# Designing a minibinder for dihydrofolate reductase

The target is dihydrofolate reductase from Bacillales.

Target sequence: MISFVVAMDQNRVIGKENQLPWHLPADLKHFKKVTTGHTIVMGRKTFESIGRPLPNRRNVVLTRDEQYEAEGCEVVNTIEEVLSIARKEEECFVIGGTEVFMLFWDHVDRLYVTYIDESFEGDTFFPEIDRAEWEIVGVEEGVVDEKNRYRHEFRTYERRETKQSR

Starting binder: MSVLEEAREMAEEARRLYEAYKRLGGPASELASRARKLGTKFGYFAYDNDDVPDQEELRRLIDELYGYYDKTMALARRYRREEERRARQ

A model of the two together, with the target as the first chain:
Amino acid sequence: MISFVVAMDQNRVIGKENQLPWHLPADLKHFKKVTTGHTIVMGRKTFESIGRPLPNRRNVVLTRDEQYEAEGCEVVNTIEEVLSIARKEEECFVIGGTEVFMLFWDHVDRLYVTYIDESFEGDTFFPEIDRAEWEIVGVEEGVVDEKNRYRHEFRTYERRETKQSR
Amino acid sequence: MSVLEEAREMAEEARRLYEAYKRLGGPASELASRARKLGTKFGYFAYDNDDVPDQEELRRLIDELYGYYDKTMALARRYRREEERRARQ
Repeated sequence: MISFVVAMDQNRVIGKENQLPWHLPADLKHFKKVTTGHTIVMGRKTFESIGRPLPNRRNVVLTRDEQYEAEGCEVVNTIEEVLSIARKEEECFVIGGTEVFMLFWDHVDRLYVTYIDESFEGDTFFPEIDRAEWEIVGVEEGVVDEKNRYRHEFRTYERRETKQSR
Repeated sequence: MSVLEEAREMAEEARRLYEAYKRLGGPASELASRARKLGTKFGYFAYDNDDVPDQEELRRLIDELYGYYDKTMALARRYRREEERRARQ
């Protein structure tokens, strides 16, 4: 099964210049909690932004550059390689960027969305989540404090069964 | 101070530097971008790591930040003083 993990603002902004527009430690902790013990799939720019393979996860980098190497990661060059991994696993997480989300949009069964109740400047966006296609199955309100300054919540969406045949 | 506590402090420092550079604008935009990039790396190091963090990796990130630190703080202070002076007018 393929899932997405993403944080976005009021306008579905997910990034600016290949970085997160916000500082929100609680989102990083939630990301770790959701993905630990699983496979994570990311584009090259997302991996380079993180700067290292993330521990206790199978780190997969999807890139068209057949000569690209990333220590501690598996590098794959086709969507089919990722789909082959996902068929063998209970849950496989796509974590970005935008191009990789779009490549897997018709394959994704579940969205883990951090909704940040703020508006940021950004140049990259998450697709509109159509409630005719997606059901909210969980919502957890995030804690706002000195280090987590934006109101936020963790939403879980599941694709309605009729779309999974695509 | 533990490695993770230091990384958390560096993530907050990078955030403050980003905000200062963003406010300065113009020539400081590249420095703002740099502070943002390092802040992201410090964040994952600080909040998405295991019980045995890679101390050498943290040292490399800290060394990279300090290569820009004095320059960025001087620019941030200069623009903060200019903002205060304009507010008094």

Every structure and binding outcome here is a computational prediction, with none measured experimentally.

## 1. Ala11Asp and Tyr44Arg

Q: If we introduce Ala11Asp and Tyr44Arg into the starting binder, our template, should we expect an improvement?

A: No, expect a steep decline, with no reliable bound structure. Tyr44, on the binder's second helix, rests against the target's Leu28, Phe31, Ile50 and Leu54, a greasy patch that probably suits a charged arginine poorly. Ala11 only grazes target His23, though its replacement may hurt too.

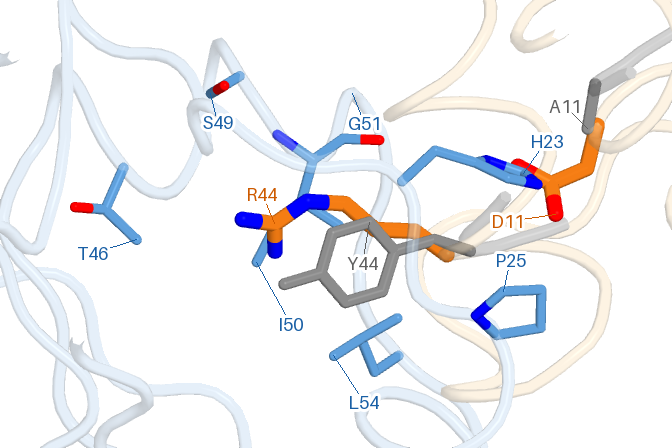
Tyr44Arg and Ala11Asp near target His23, Ile50 and Leu54, overlaid on the template's pose, with old side chains gray, new ones orange and target residues blue. Only one of the repeated predictions is pictured each time, with dashes for its possible hydrogen bonds; some don't hold up in repeat predictions, and the text doesn't count them.

## 2. Arg36Trp and Thr40Val

Q: In which direction do Arg36Trp and Thr40Val push predicted binding?

A: Downward. Both sit on the second helix. Tryptophan keeps arginine's hydrogen bond to the backbone of target Leu20 but loses the one to Pro21. Valine lacks threonine's hydroxyl and gives up its hydrogen bond to target Gln19. These lost polar contacts may explain the decline.

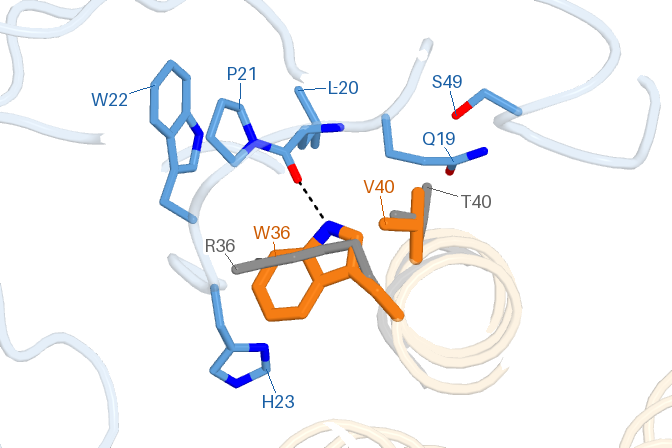
Arg36Trp and Thr40Val beside target Gln19, Leu20, Pro21 and Trp22.

## 3. Lys37Arg and Tyr47His

Q: Do Lys37Arg and Tyr47His favor or disfavor binding?

A: They strongly disfavor it in the prediction, which finds no convincing complex. The binder's Lys37 touches target Gln19, while its loop residue Tyr47 lies against target Pro25, Leu28 and Lys29. Histidine, smaller and more polar, may cover that surface poorly, but the substitutions cannot be separated.

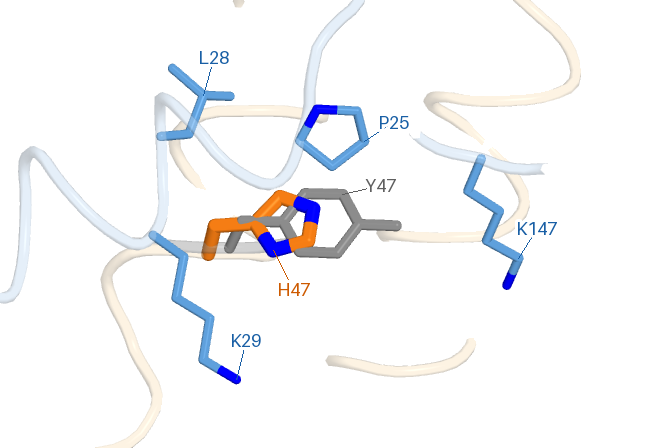
Tyr47His near target Pro25, Leu28 and Lys29.

## 4. Arg36Phe and Asp48Trp

Q: Relative to the template, would Arg36Phe and Asp48Trp be expected to raise or lower binding?

A: Lower it sharply, leaving the binder's placement uncertain. Asp48, in the binder's loop, forms a salt bridge with target Arg57, which tryptophan cannot do. Phenylalanine likewise cannot supply arginine's side-chain hydrogen bonds.

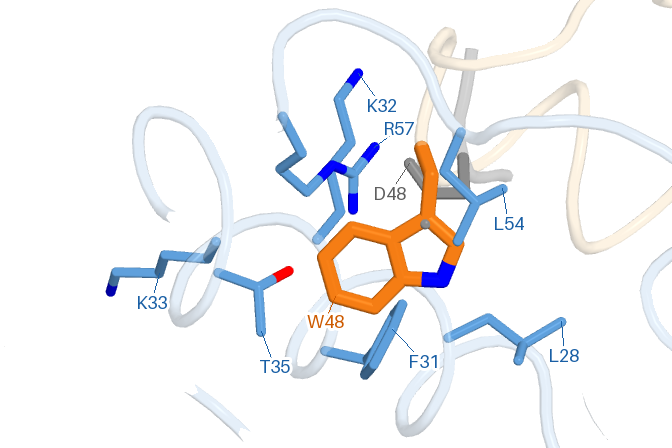
Asp48Trp, overlaid on the template's pose, near target Lys32, Leu54 and Arg57.

## 5. Tyr44Met and Glu57Trp

Q: Should we expect Tyr44Met and Glu57Trp to improve the binder?

A: No, expect a large decline and no dependable docking. Methionine is hydrophobic but lacks tyrosine's broad ring, which may matter against the target's greasy patch. Glu57Trp, on the third helix, also removes a salt bridge to target Arg52, so either could be responsible.

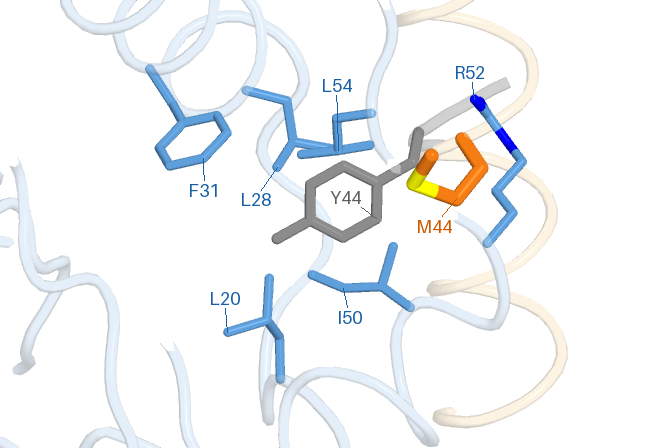
Tyr44Met among target Leu28, Phe31, Ile50 and Leu54.

## 6. Gly43Ala and Tyr47Arg

Q: Which way do Gly43Ala and Tyr47Arg move predicted binding?

A: Far downward, without a trustworthy pose. Arginine replaces the ring lying on target Pro25 and Leu28 and could repel target Lys29. Alanine adds a methyl where the second helix brushes target Leu28, perhaps crowding it.

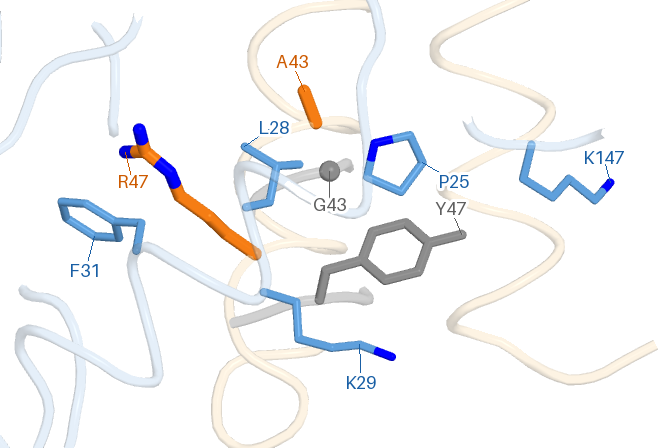
Tyr47Arg and Gly43Ala near target Pro25, Leu28 and Lys29.

## 7. Asn49Gln

Q: Is Asn49Gln predicted to favor or disfavor binding?

A: It disfavors binding heavily, and no clear binding mode emerges. Binder Asn49 hydrogen-bonds to target Lys32 through its backbone, which glutamine could also do. The contacts therefore don't explain the result; asparagine may help shape the loop.

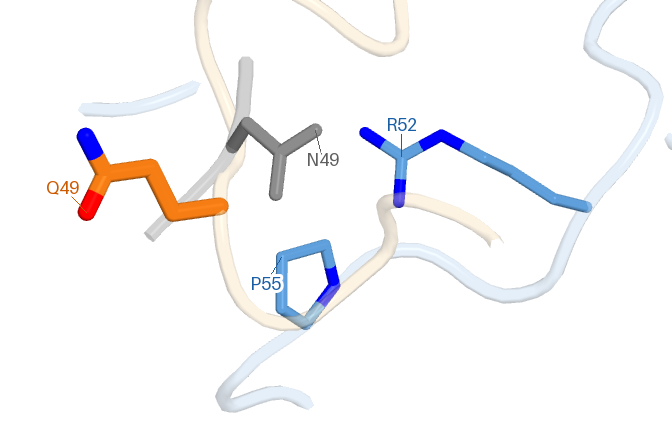
Asn49Gln, overlaid on the template's pose, near target Arg52 and Pro55.

## 8. Ala20Glu and Asp48Glu

Q: Would Ala20Glu and Asp48Glu be expected to raise or lower binding?

A: Raise it, and this variant becomes the template. The longer Glu48 keeps the salt bridge to target Arg57 and reaches Pro55, though the backbone hydrogen bond to Arg52 goes. Glu20, on the first helix, makes no lasting target contact.

The binder also shifts. Its Glu6 and Arg36 form salt bridges with target Arg52 and Glu17 respectively, while its Glu12 and Arg15 leave target His23. Glu48 is the likelier cause, but it is not tested alone.

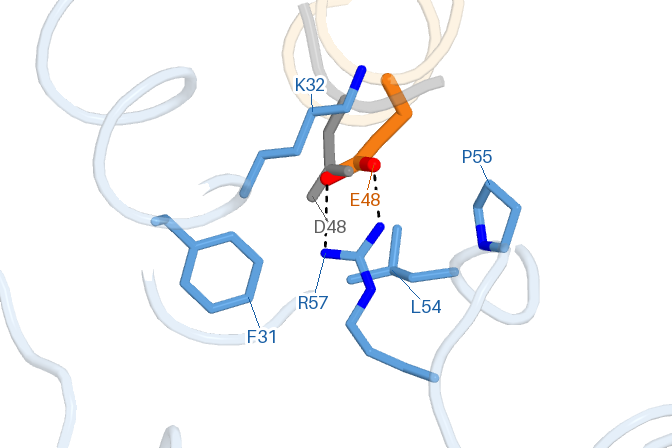
Asp48Glu beside target Lys32, Leu54, Pro55 and Arg57.

## 9. Met10Arg and Arg59Glu

Q: If we introduce Met10Arg and Arg59Glu, should we expect a better binder?

A: No, expect a decline. Neither position, on the first and third helices, holds onto the target before or after. Yet the pose moves, restoring the first helix's contacts with target His23 and breaking the bridge from binder Glu6 to target Arg52. The effect is presumably indirect.

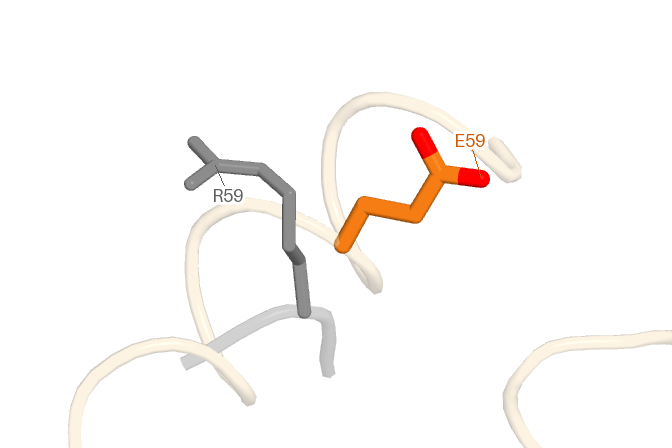
Arg59Glu, with the template overlaid on the variant's pose and no target residue close enough to draw.

## 10. Asp63Tyr and Asp70Gly

Q: In which direction do Asp63Tyr and Asp70Gly push predicted binding?

A: Steeply downward, with no credible complex. On the third helix, Asp63 forms a salt bridge with target Lys147, and Asp70 skims target Arg149. Both negative charges disappear, and glycine may also loosen the helix.

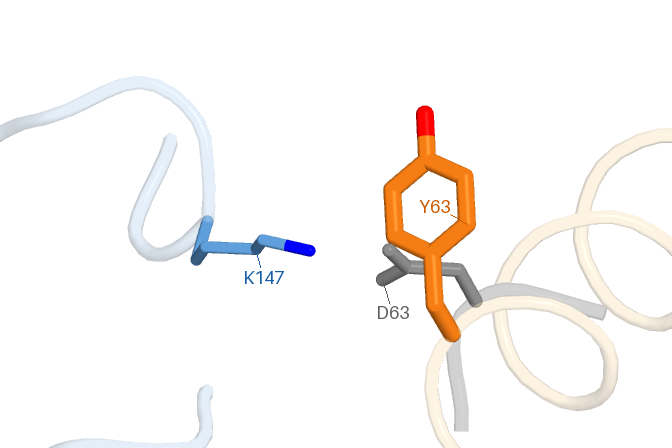
Asp63Tyr, overlaid on the template's pose, beside target Lys147.

## 11. Gly43Ala and Tyr66Phe

Q: Do Gly43Ala and Tyr66Phe favor or disfavor binding?

A: They are predicted to disfavor it. Phe66, on the third helix, leans on target His23 as tyrosine does, and Ala43, like glycine, only brushes target Leu28. These contacts offer no clear explanation.

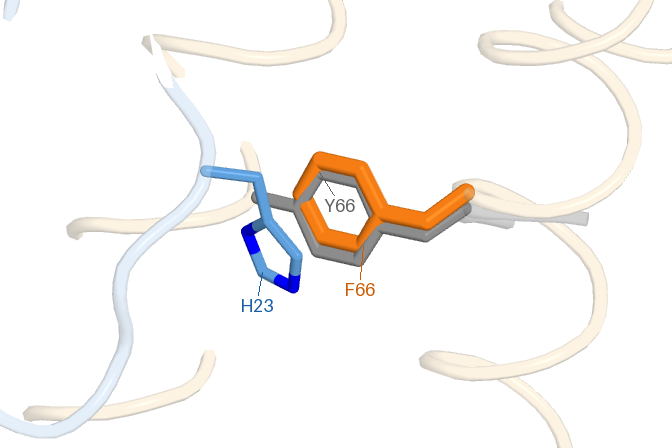
Tyr66Phe against target His23.

## 12. Thr72Ala

Q: Relative to the template, would Thr72Ala be expected to raise or lower binding?

A: Raise it, so Ala72 joins the template. Neither side chain makes steady contact with the target. Alanine favors helices more than threonine does and may stabilize the binder's third helix.

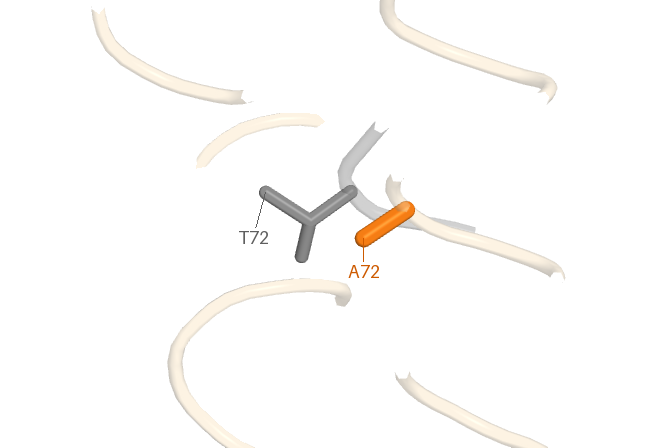
Thr72Ala, with no target residue close enough to draw.

## 13. Arg36Asn and Thr40Tyr

Q: Should we expect Arg36Asn and Thr40Tyr to improve the binder?

A: No, expect a severe decline and an unresolved pose. Asparagine cannot keep Arg36's salt bridge to target Glu17. Thr40 nestles among target Gln19, Leu20 and Ser49, hydrogen-bonding to the Leu20 backbone, and tyrosine may be too large there.

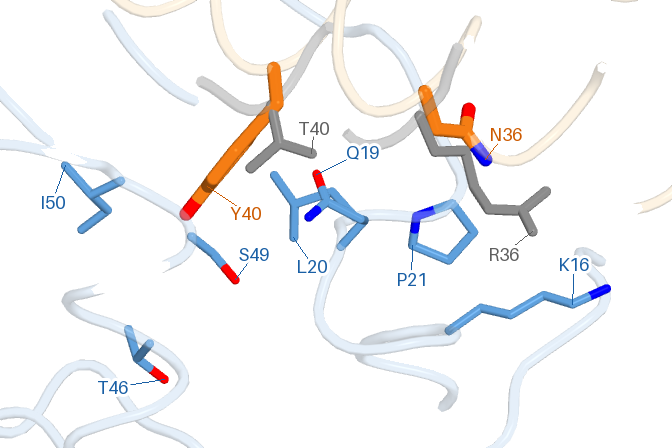
Thr40Tyr and Arg36Asn near target Lys16, Gln19, Leu20 and Ser49.

## 14. Arg59Glu and Tyr66Phe

Q: Which way do Arg59Glu and Tyr66Phe move predicted binding?

A: Upward, and both enter the template. Phe66 keeps the contact with target His23, while Glu59 has no steady partner on the target. Binder Tyr47 gains a backbone hydrogen bond to target Lys32, although binder Phe45 and Glu48 lose touch with target Arg52 and Leu54 respectively.

Both substitutions appeared in declining variants, which casts suspicion on their partners there, Met10Arg and Gly43Ala. However, the template has since gained Ala72.

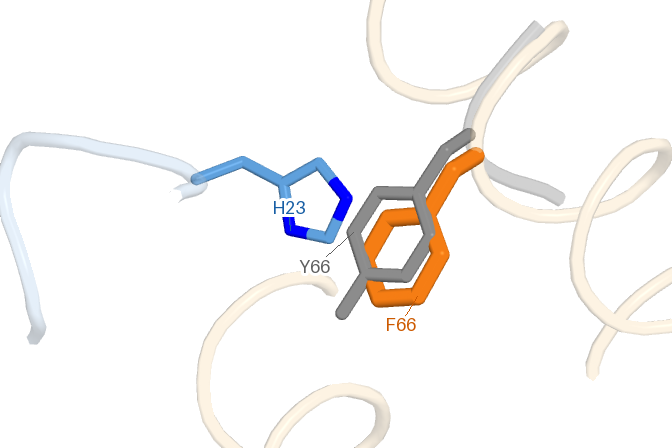
Tyr66Phe beside target His23.

## 15. Glu48Gln

Q: Is Glu48Gln predicted to favor or disfavor binding?

A: It disfavors binding. Glutamine hydrogen-bonds to target Arg57 and the Leu28 backbone and touches Phe31 and Leu54, but the salt bridge is gone, as is binder Tyr47's bond to target Lys32. With size nearly unchanged, the negative charge seems to be what matters.

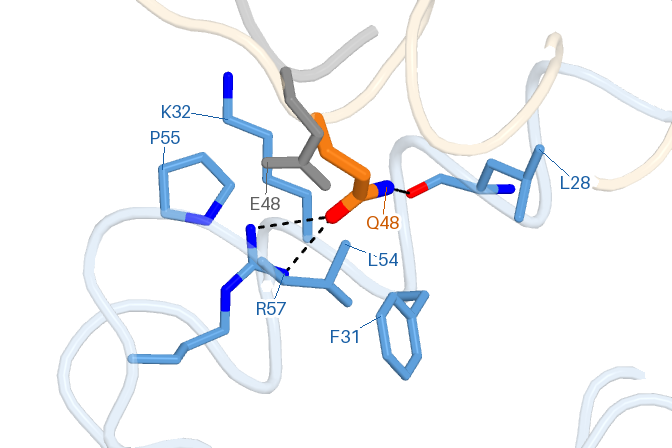
Glu48Gln among target Leu28, Phe31, Lys32 and Arg57.

## 16. Gly43Trp

Q: Would Gly43Trp be expected to raise or lower binding?

A: Lower it greatly. Tryptophan presses against target His23 and Leu28 and hydrogen-bonds to His23. Meanwhile, binder Tyr44, Tyr47 and Tyr69 lose contacts with target Phe31, Lys32 and His23 respectively. The bulk apparently disturbs its neighbors, consistent with both declines involving Ala43.

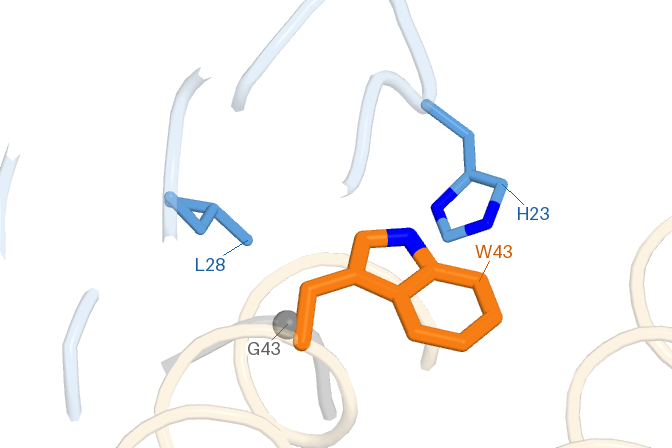
Gly43Trp against target His23 and Leu28.

## What this target wants

The best design is variant 14, carrying Ala20Glu, Asp48Glu, Arg59Glu, Tyr66Phe and Thr72Ala. Its interface is confidently modeled, and its predicted binding is far better than the starting binder's.

Final binder: MSVLEEAREMAEEARRLYEEYKRLGGPASELASRARKLGTKFGYFAYENDDVPDQEELERLIDELFGYYDKAMALARRYRREEERRARQ

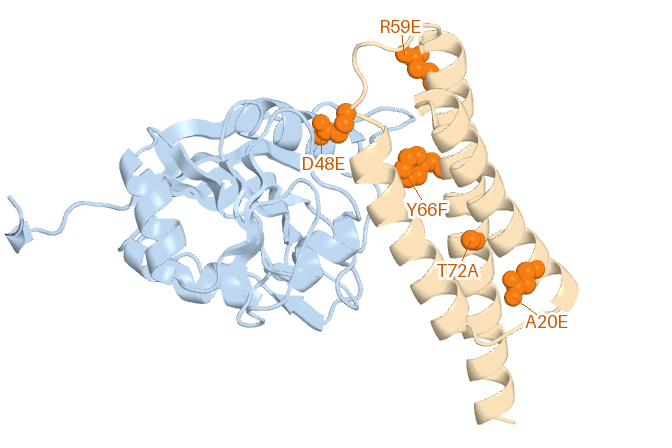
The final complex, with the target pale blue, the binder pale orange and substituted side chains as orange spheres.

The predictions favor an aromatic center: binder Tyr44 against target Leu20, Leu28, Phe31, Ile50 and Leu54, and Tyr47 against Pro25, Leu28 and Lys29. Nearby, the binder's Phe66 and Tyr69 cover target His23, and its small, polar Thr40 hydrogen-bonds to target Gln19 and Leu20.

Around that center, they favor complementary charges. The best evidence is for an acid at binder position 48 facing target Arg57. Binder Arg36 pairs with target Glu17, while binder Asp63 and Asp70 meet target Lys147 and Arg149. Away from the interface, alanine is preferred to threonine at binder position 72.

The predictions argue against adding bulk at binder Gly43, lengthening Asn49 or neutralizing Glu48. Replacing Arg36, Thr40, Tyr44 or Tyr47 also looks risky, though each was changed only alongside another substitution.